The target was a Pseudomonas response regulator containing CheY-like receiver, AAA-type ATPase, and DNA-binding domains.

Target sequence: MVEHSQPPHVLVVEDEILLNTVLCEAFREEGFKVSGVNDANEALQLLKACSGKVDLLVTDVRMPGELDGLELGWFVAELWPAVPVLTVSGYTGDARRRPVGPFLAKPFAIESLMFNANRLMARGTDWRE

Starting minibinder: MFEEIVKEIAKEKGISERDARKILRAAIPLVKMRAGGMSREEVDKKILEKFLKLVEVFIRNKQ

This is the structural model for those sequences.
């Protein structure tokens, strides 16, 4: 059996251009393959094009468009259950709206982002536990 | 109830019944987490509305 190693692929969904750039660069500096998109439609287009072969979805909650990041996370978790979802949020005004997986409150240190991301990817199919 | 709608929408929109069921499964928690105080009929109506919205989002991004 030949083990074939590729860098993990992180999909970053963030509508604020500066934050999107910072998050993508932080993951690239850690050796990840990174795709940055600005809304849920672009994220879904990418996921469908690659048949869900993404190792982590990182999404902000508040985004313009038809779906926000919380809705995107639930959608992805059903369509591609093997893709872990990390939700980033600066506002938690409606406590009833829970993310599909772990969340990271803004402001956060990049180190906390990487810790949570690596932890989620290490769980494999059990990432929602 | 939803089973016939799933089959009908899958045929109409050109997506698999499996994908349509996955989309419905995503719609349910999104509606139910905010359903406190709603009747069963109101919840079911909102689930259908969310399902149809998510189907449109899904097919718009189909390649």
């Amino acid at each position: 059996m030949v083990e074939h190693s590729q860098p993990p692929h992180v999909l970053v969904v963030e509508d604020e251009i500066l934050l999107n750039t910072v998050l993508c660069e932080a993951f690239r500096e850690e050796g990840f393959k990174v795709s940055g998109v600005n809304d849920a439609n672009e994220a879904l287009q990418l996921l469908k094009a690659c048949s869900g072969k993404v190792d982590l979805l990182v999404t902000d909650v508040r985004m313009p468009g038809e779906l926000d990041g919380l809705e995107l996370g639930w959608f992805v978790a059903e369509l591609w259950p093997a893709v872990p979802v990390l939700t980033v949020s600066g506002y938690t005004g409606d406590a009833r709206r829970r993310p599909v997986g772990p969340f990271l409150a803004k402001p956060f240190a990049i180190e906390s982002l990487m810790f949570n991301a690596n932890r989620l990817m290490a769980r494999g199919t059990d990432w929602r536990e | 109830m939803f089973e016939e709608i799933v089959k009908e929408i899958a045929k109409e929109k050109g997506i698999s019944e499996r994908d349509a069921r996955k989309i419905l499964r995503a719609a349910i928690p999104l509606v139910k987490m905010r359903a406190g105080g709603m009747s069963r009929e109101e919840v079911d109506k909102k689930i259908l509305e969310k399902f149809l919205k998510l189907v449109e989002v899904f097919i718009r991004n189909k390649q």

Every structure and binding outcome here was computed, and nothing was measured.

## Mutant 1: F58→L/K62→L

F58, on the binder's third helix, lay against target K48, F75 and L79, while K62, in its tail, had no lasting partner. Engineered into the starting design, F58→L/K62→L loosened predicted binding. No reliable bound structure emerged to explain why, and the starting design remained the current lead.

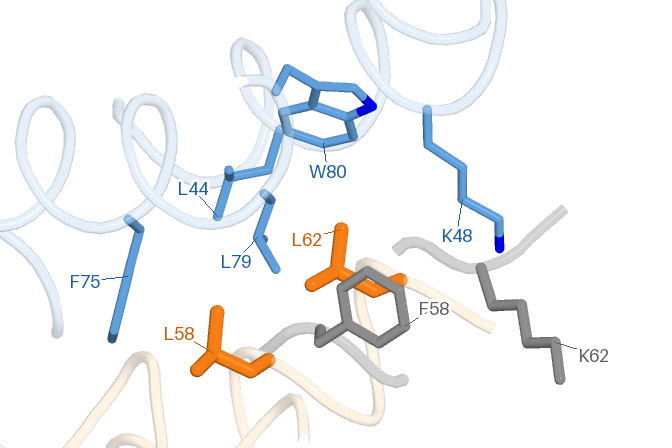
F58→L/K62→L near target K48, F75 and L79, with old side chains gray, new ones orange and target residues blue. In every panel, a dashed line is a polar contact in that particular model; only those that persist from model to model count as bonds in the text.

## Mutant 2: M33→Q/N61→A

M33, on the binder's second helix, touched target W74, R96 and R97, and N61, in the tail, touched target L44 and Q45. With M33→Q/N61→A, the current lead was far outperformed in predicted binding, and both mutations were kept. Q33 met target R97 and R98 and hydrogen-bonded to the R98 backbone, while A61 retained the asparagine's partners. An amide may suit that polar loop better than methionine, though either mutation could have contributed.

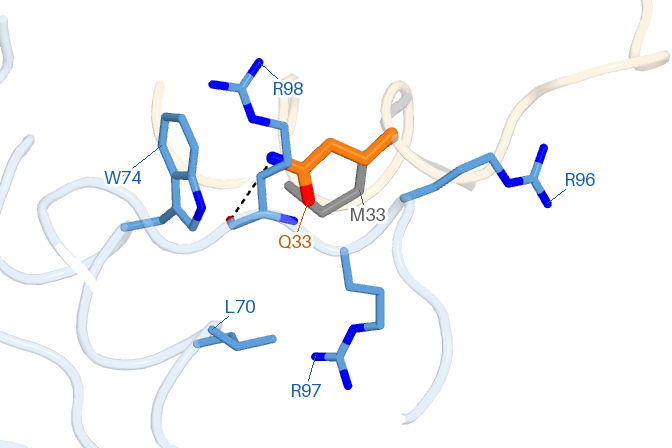
M33→Q beside target W74, R96, R97 and R98.

## Mutant 3: R25→K/Q33→K

On the second helix, R25 formed a salt bridge with target E78, and Q33 held the target's R98 backbone. Swapping in R25→K/Q33→K gave a far weaker predicted binder, which was dropped. The model could not place it confidently. Lysine at 33 may have been repelled by the target's arginines, but the change at 25 could also have mattered.

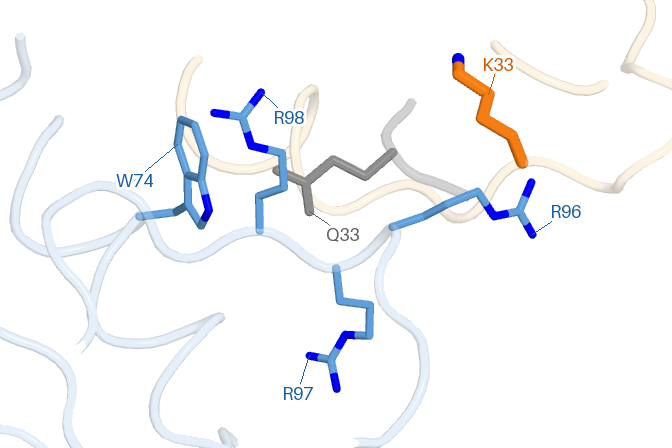
Q33→K, overlaid on the earlier design's pose, near target R96, R97 and R98.

## Mutant 4: P29→I/V57→I

P29, within the second helix, rested on target W74, and V57, on the third, met target E66 and L67. P29→I/V57→I was predicted to benefit binding, and this became the current lead. I29 reached target E78 as well as W74, and I57 kept the valine's partners. Replacing proline may have steadied the helix while covering more surface. The gain came despite lost contacts: binder Q33 no longer packed against target R98, K53 lost its hydrogen bond to target E66, and L54 left target L67.

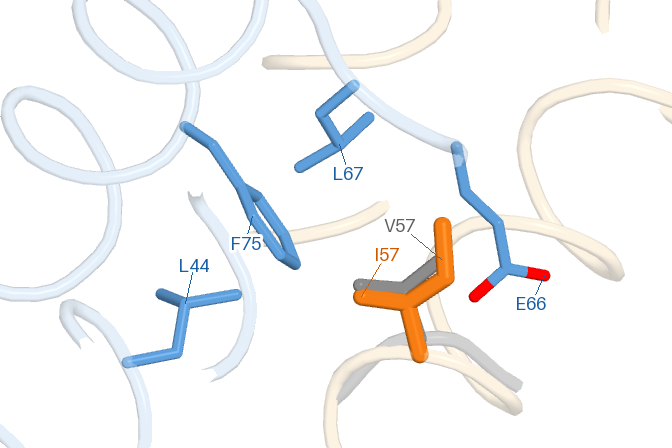
V57→I beside target E66 and L67.

## Mutant 5: A26→K/R34→E

On the second helix, A26 sat against target F75 and E78, while R34 touched target R97, bringing like charges together. After A26→K/R34→E, predicted binding worsened sharply, and neither mutation was kept. There was no trustworthy complex to inspect. A long, charged lysine might have crowded the space beside F75, but the glutamate was also a suspect.

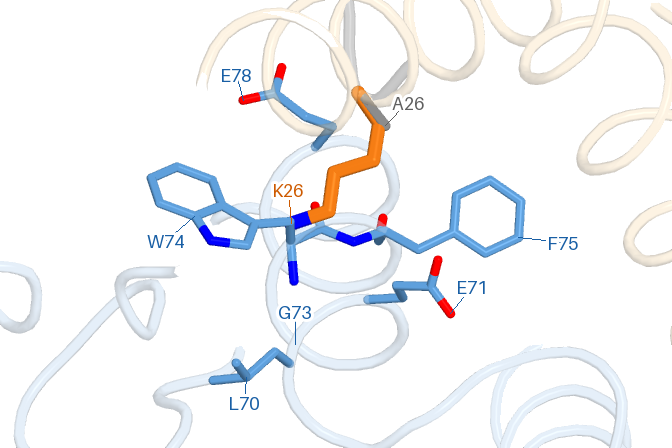
A26→K, overlaid on the earlier design's pose, near target W74, F75 and E78.

## Mutant 6: K50→R/A61→M

K50, on the third helix, formed a salt bridge with target E71, and A61 nestled against target L44 and Q45. Predicted binding after K50→R/A61→M was far worse than that of the current lead, which stayed. R50 preserved the bridge. M61 traded target Q45 for K48, adding a backbone hydrogen bond, and binder F58 lost touch with target F75. The larger side chain at 61 may have displaced this end of the binder.

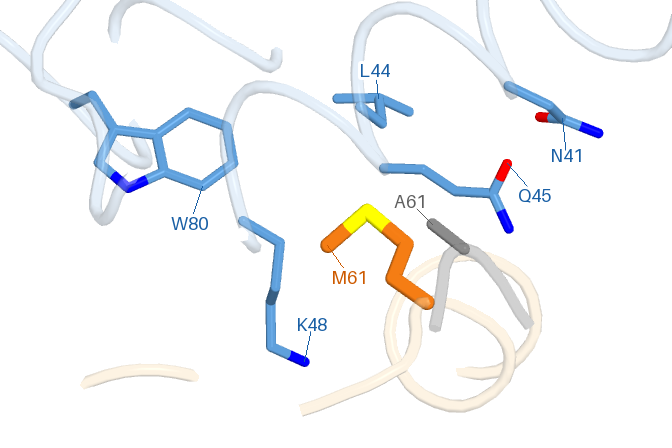
A61→M among target L44, Q45 and K48.

## Mutant 7: Q33→M/A61→N

Binder Q33 was bonded to the target's R98 backbone, and A61 touched target L44 and Q45. Engineered into the current lead, Q33→M/A61→N, a return to the starting residues, greatly loosened predicted binding and was discarded. M33 returned to target W74, R96 and R97 without the hydrogen bond, and N61 only grazed Q45. This supported the glutamine and alanine as a pair, without separating their contributions.

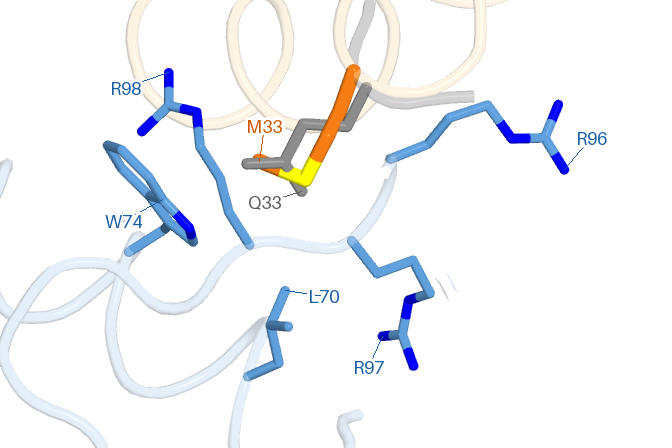
Q33→M beside target W74, R96, R97 and R98.

## Mutant 8: K32→Y/R34→E

K32, on the second helix, had no consistent partner, and R34 lay against target R97. With K32→Y/R34→E, the current lead remained by far the better predicted binder. Y32 found no partner either, and E34 merely brushed target R96. Both mutants carrying E34 had now fared badly, suggesting that an opposite charge alone did not suit this loop, which also held the acidic target residue D94.

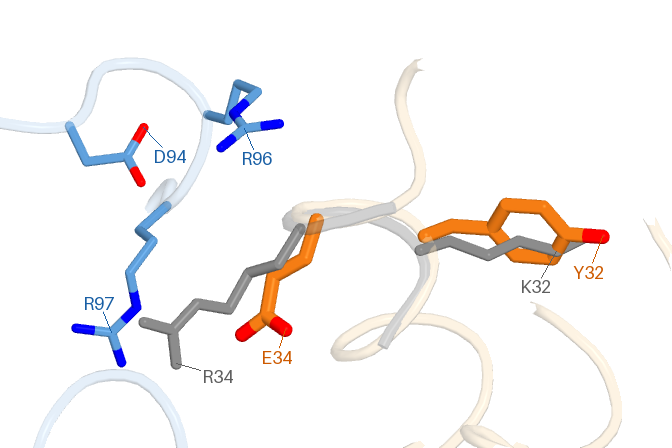
K32→Y/R34→E near target D94, R96 and R97.

## Mutant 9: F58→W/A61→Y

Binder F58 touched target K48, F75, L79 and W80, with A61 nearby against target L44 and Q45. Swapping in F58→W/A61→Y produced a much weaker predicted binder, so the current lead stood. W58 kept the same partners and the backbone hydrogen bond to K48. Y61 left target L44 and lay against N41, Q45 and K48. Two enlarged side chains may have been too much for this corner.

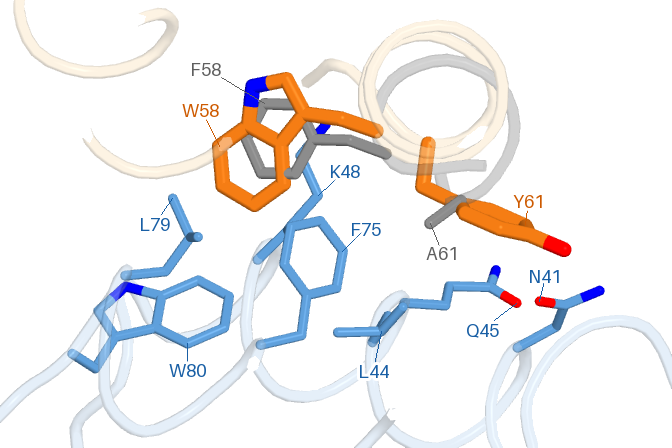
F58→W/A61→Y among target N41, L44, Q45, K48, F75, L79 and W80.

## Mutant 10: R34→V/K62→S

Binder R34 still faced the like charge of target R97, and K62 now leaned on target K48. R34→V/K62→S was predicted to be beneficial, and both mutations entered the current lead. V34 packed against target R96 and R97 and made a backbone hydrogen bond to R96, while S62 had no regular partner. Each mutation removed a positive charge from beside another, so reduced repulsion was plausible, as was a closer fit at 34.

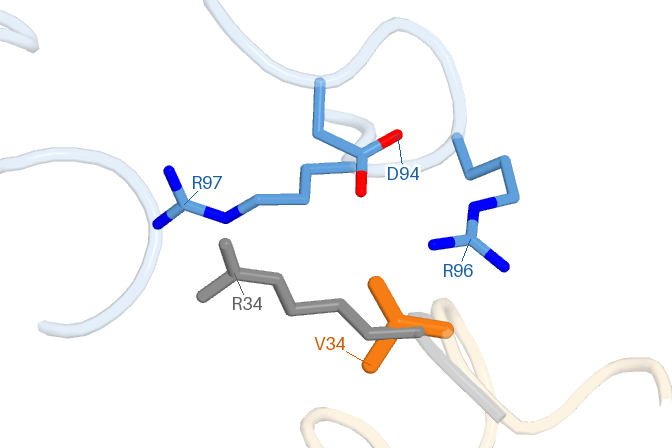
R34→V beside target D94, R96 and R97.

## Mutant 11: D19→S/V34→I

D19, early in the second helix, only skimmed target L79, whereas V34 engaged target R96 and R97. Following D19→S/V34→I, predicted binding worsened greatly, and the mutant was set aside. No convincing docked structure was obtained, so contacts could not explain the loss.

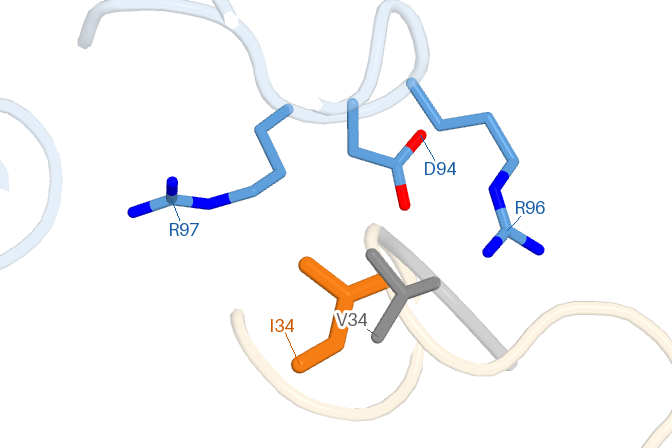
V34→I, overlaid on the earlier design's pose, near target D94, R96 and R97.

## Mutant 12: K45→R/F58→N

On the binder's third helix, K45 made no persistent contact, while F58 lay against target K48, F75 and L79. Predicted binding after K45→R/F58→N was on par with that of the current lead, which was retained. R45 stayed unengaged. N58 gave up the packing but hydrogen-bonded to target K48, and binder A61 gained contact with that lysine. These interactions may have compensated for the missing ring.

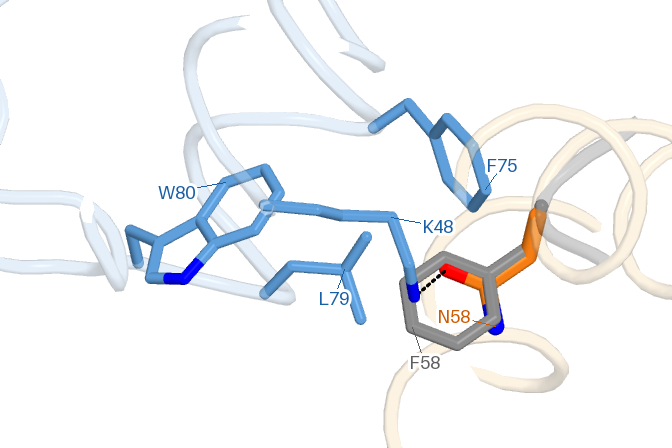
F58→N beside target K48, F75 and L79.

## Mutant 13: V34→A/F58→L

Binder V34 held target R96 and R97, and F58 touched target K48, F75 and L79. Engineered into the current lead, V34→A/F58→L loosened predicted binding and was not kept. A34 scarcely reached R96, and L58 lost both F75 and the backbone hydrogen bond to K48. Alanine may have been too small, while leucine perhaps offered neither phenylalanine's reach nor asparagine's polar compensation.

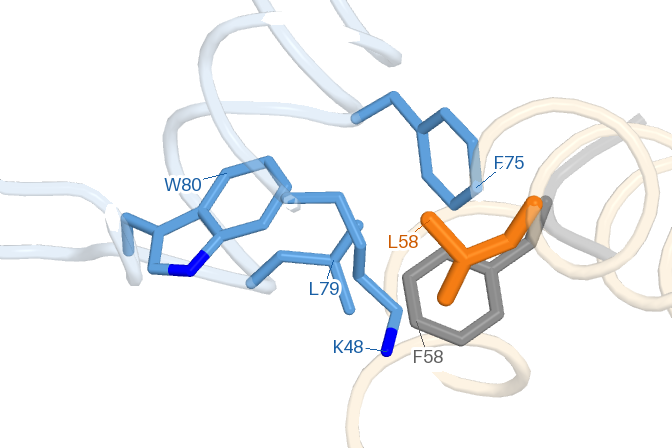
F58→L beside target K48, F75 and L79.

## Mutant 14: A26→V/F58→N

Binder A26 met target F75 and E78, and F58 covered target K48, F75 and L79. With A26→V/F58→N, the current lead was roughly matched in predicted binding and kept its place. V26 added target W74, N58 bonded to K48 and touched F75, and binder A61 again reached K48. Meanwhile, binder K22 lost its hydrogen bond to target L79, and I29 lost target E78. Gains and losses may have cancelled.

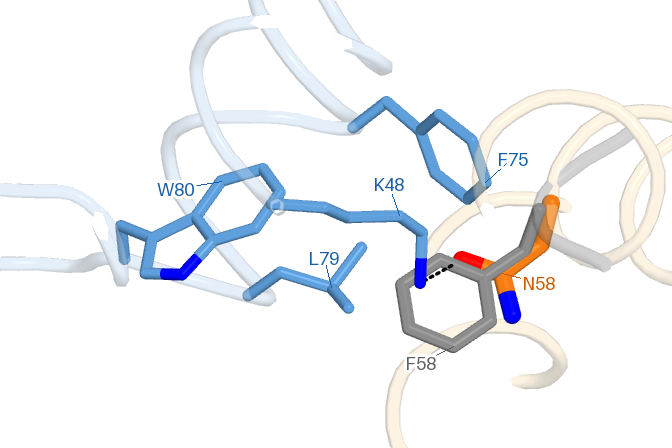
F58→N near target K48, F75, L79 and W80.

## Mutant 15: L30→M/K50→Y

L30, on the second helix, touched target E71 and W74, and binder K50 paired with that same glutamate. Swapping in L30→M/K50→Y left a weaker predicted binder, which was passed over. M30 kept both partners, while Y50 packed against E71 and hydrogen-bonded to it. Losing the salt bridge was a plausible cost, although methionine's flexibility could also have contributed.

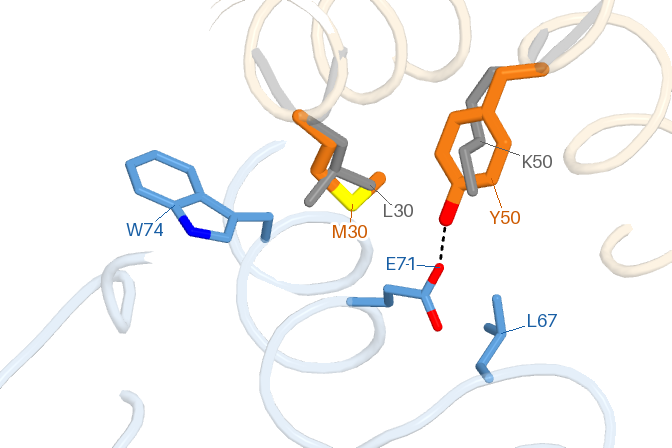
L30→M/K50→Y beside target L67, E71 and W74.

## Mutant 16: V34→I/R60→K

Binder V34 engaged target R96 and R97, and R60, ending the third helix, formed a salt bridge with target E66. V34→I/R60→K was predicted to be about neutral, leaving the current lead unchanged. I34 lost R97 but kept its packing and backbone hydrogen bond with R96, and K60 maintained the bridge. Isoleucine thus seemed tolerable, pointing toward D19→S in mutant 11, though that mutation was never tested alone.

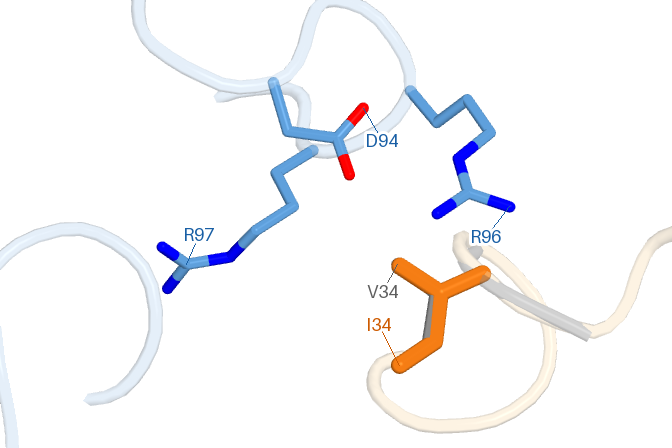
V34→I beside target D94, R96 and R97.

## What the predictions favored

The best design overall was mutant 10, carrying P29→I/M33→Q/R34→V/V57→I/N61→A/K62→S. It had a confidently modelled interface and was predicted to bind far better than the start.

Final sequence: MFEEIVKEIAKEKGISERDARKILRAAIILVKQVAGGMSREEVDKKILEKFLKLVEIFIRASQ

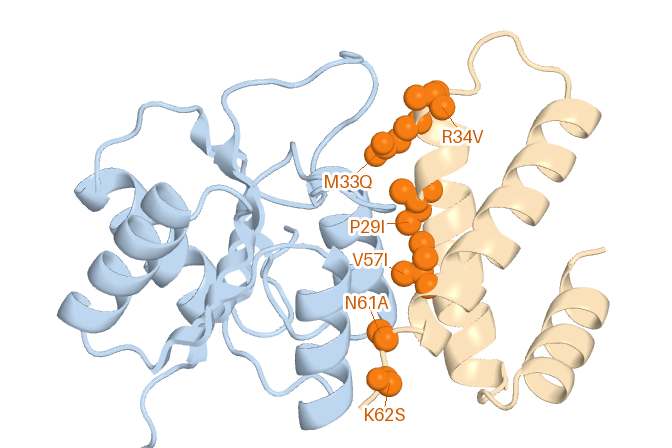
The final complex, with the target pale blue, the binder pale orange and side chains that differ from the start as orange spheres.

Because mutations came in pairs, preferences at single positions remained inferences. The predictions favored a nonpolar face, made of binder I23, A26, I29, L30 and L54, over the target helix bearing W74 and F75, with binder I57 against target E66 and L67. Around it, positive binder residues at 25, 50 and 60 paired with target E78, E71 and E66, and binder K22 bonded to the target's L79 backbone.

At the target's R96–R98 loop, they favored uncharged binder residues that reached its backbone: glutamine at 33, and valine or perhaps isoleucine at 34. Near target K48, binder position 58 accepted either phenylalanine's packing or asparagine's hydrogen bond, and 61 did best as a small alanine against target L44 and Q45.

The choices to avoid, each seen only alongside another mutation, were lysine at binder positions 26 or 33, glutamate or alanine at 34, tyrosine at 50, leucine or tryptophan at 58, larger side chains at 61, and serine in place of D19.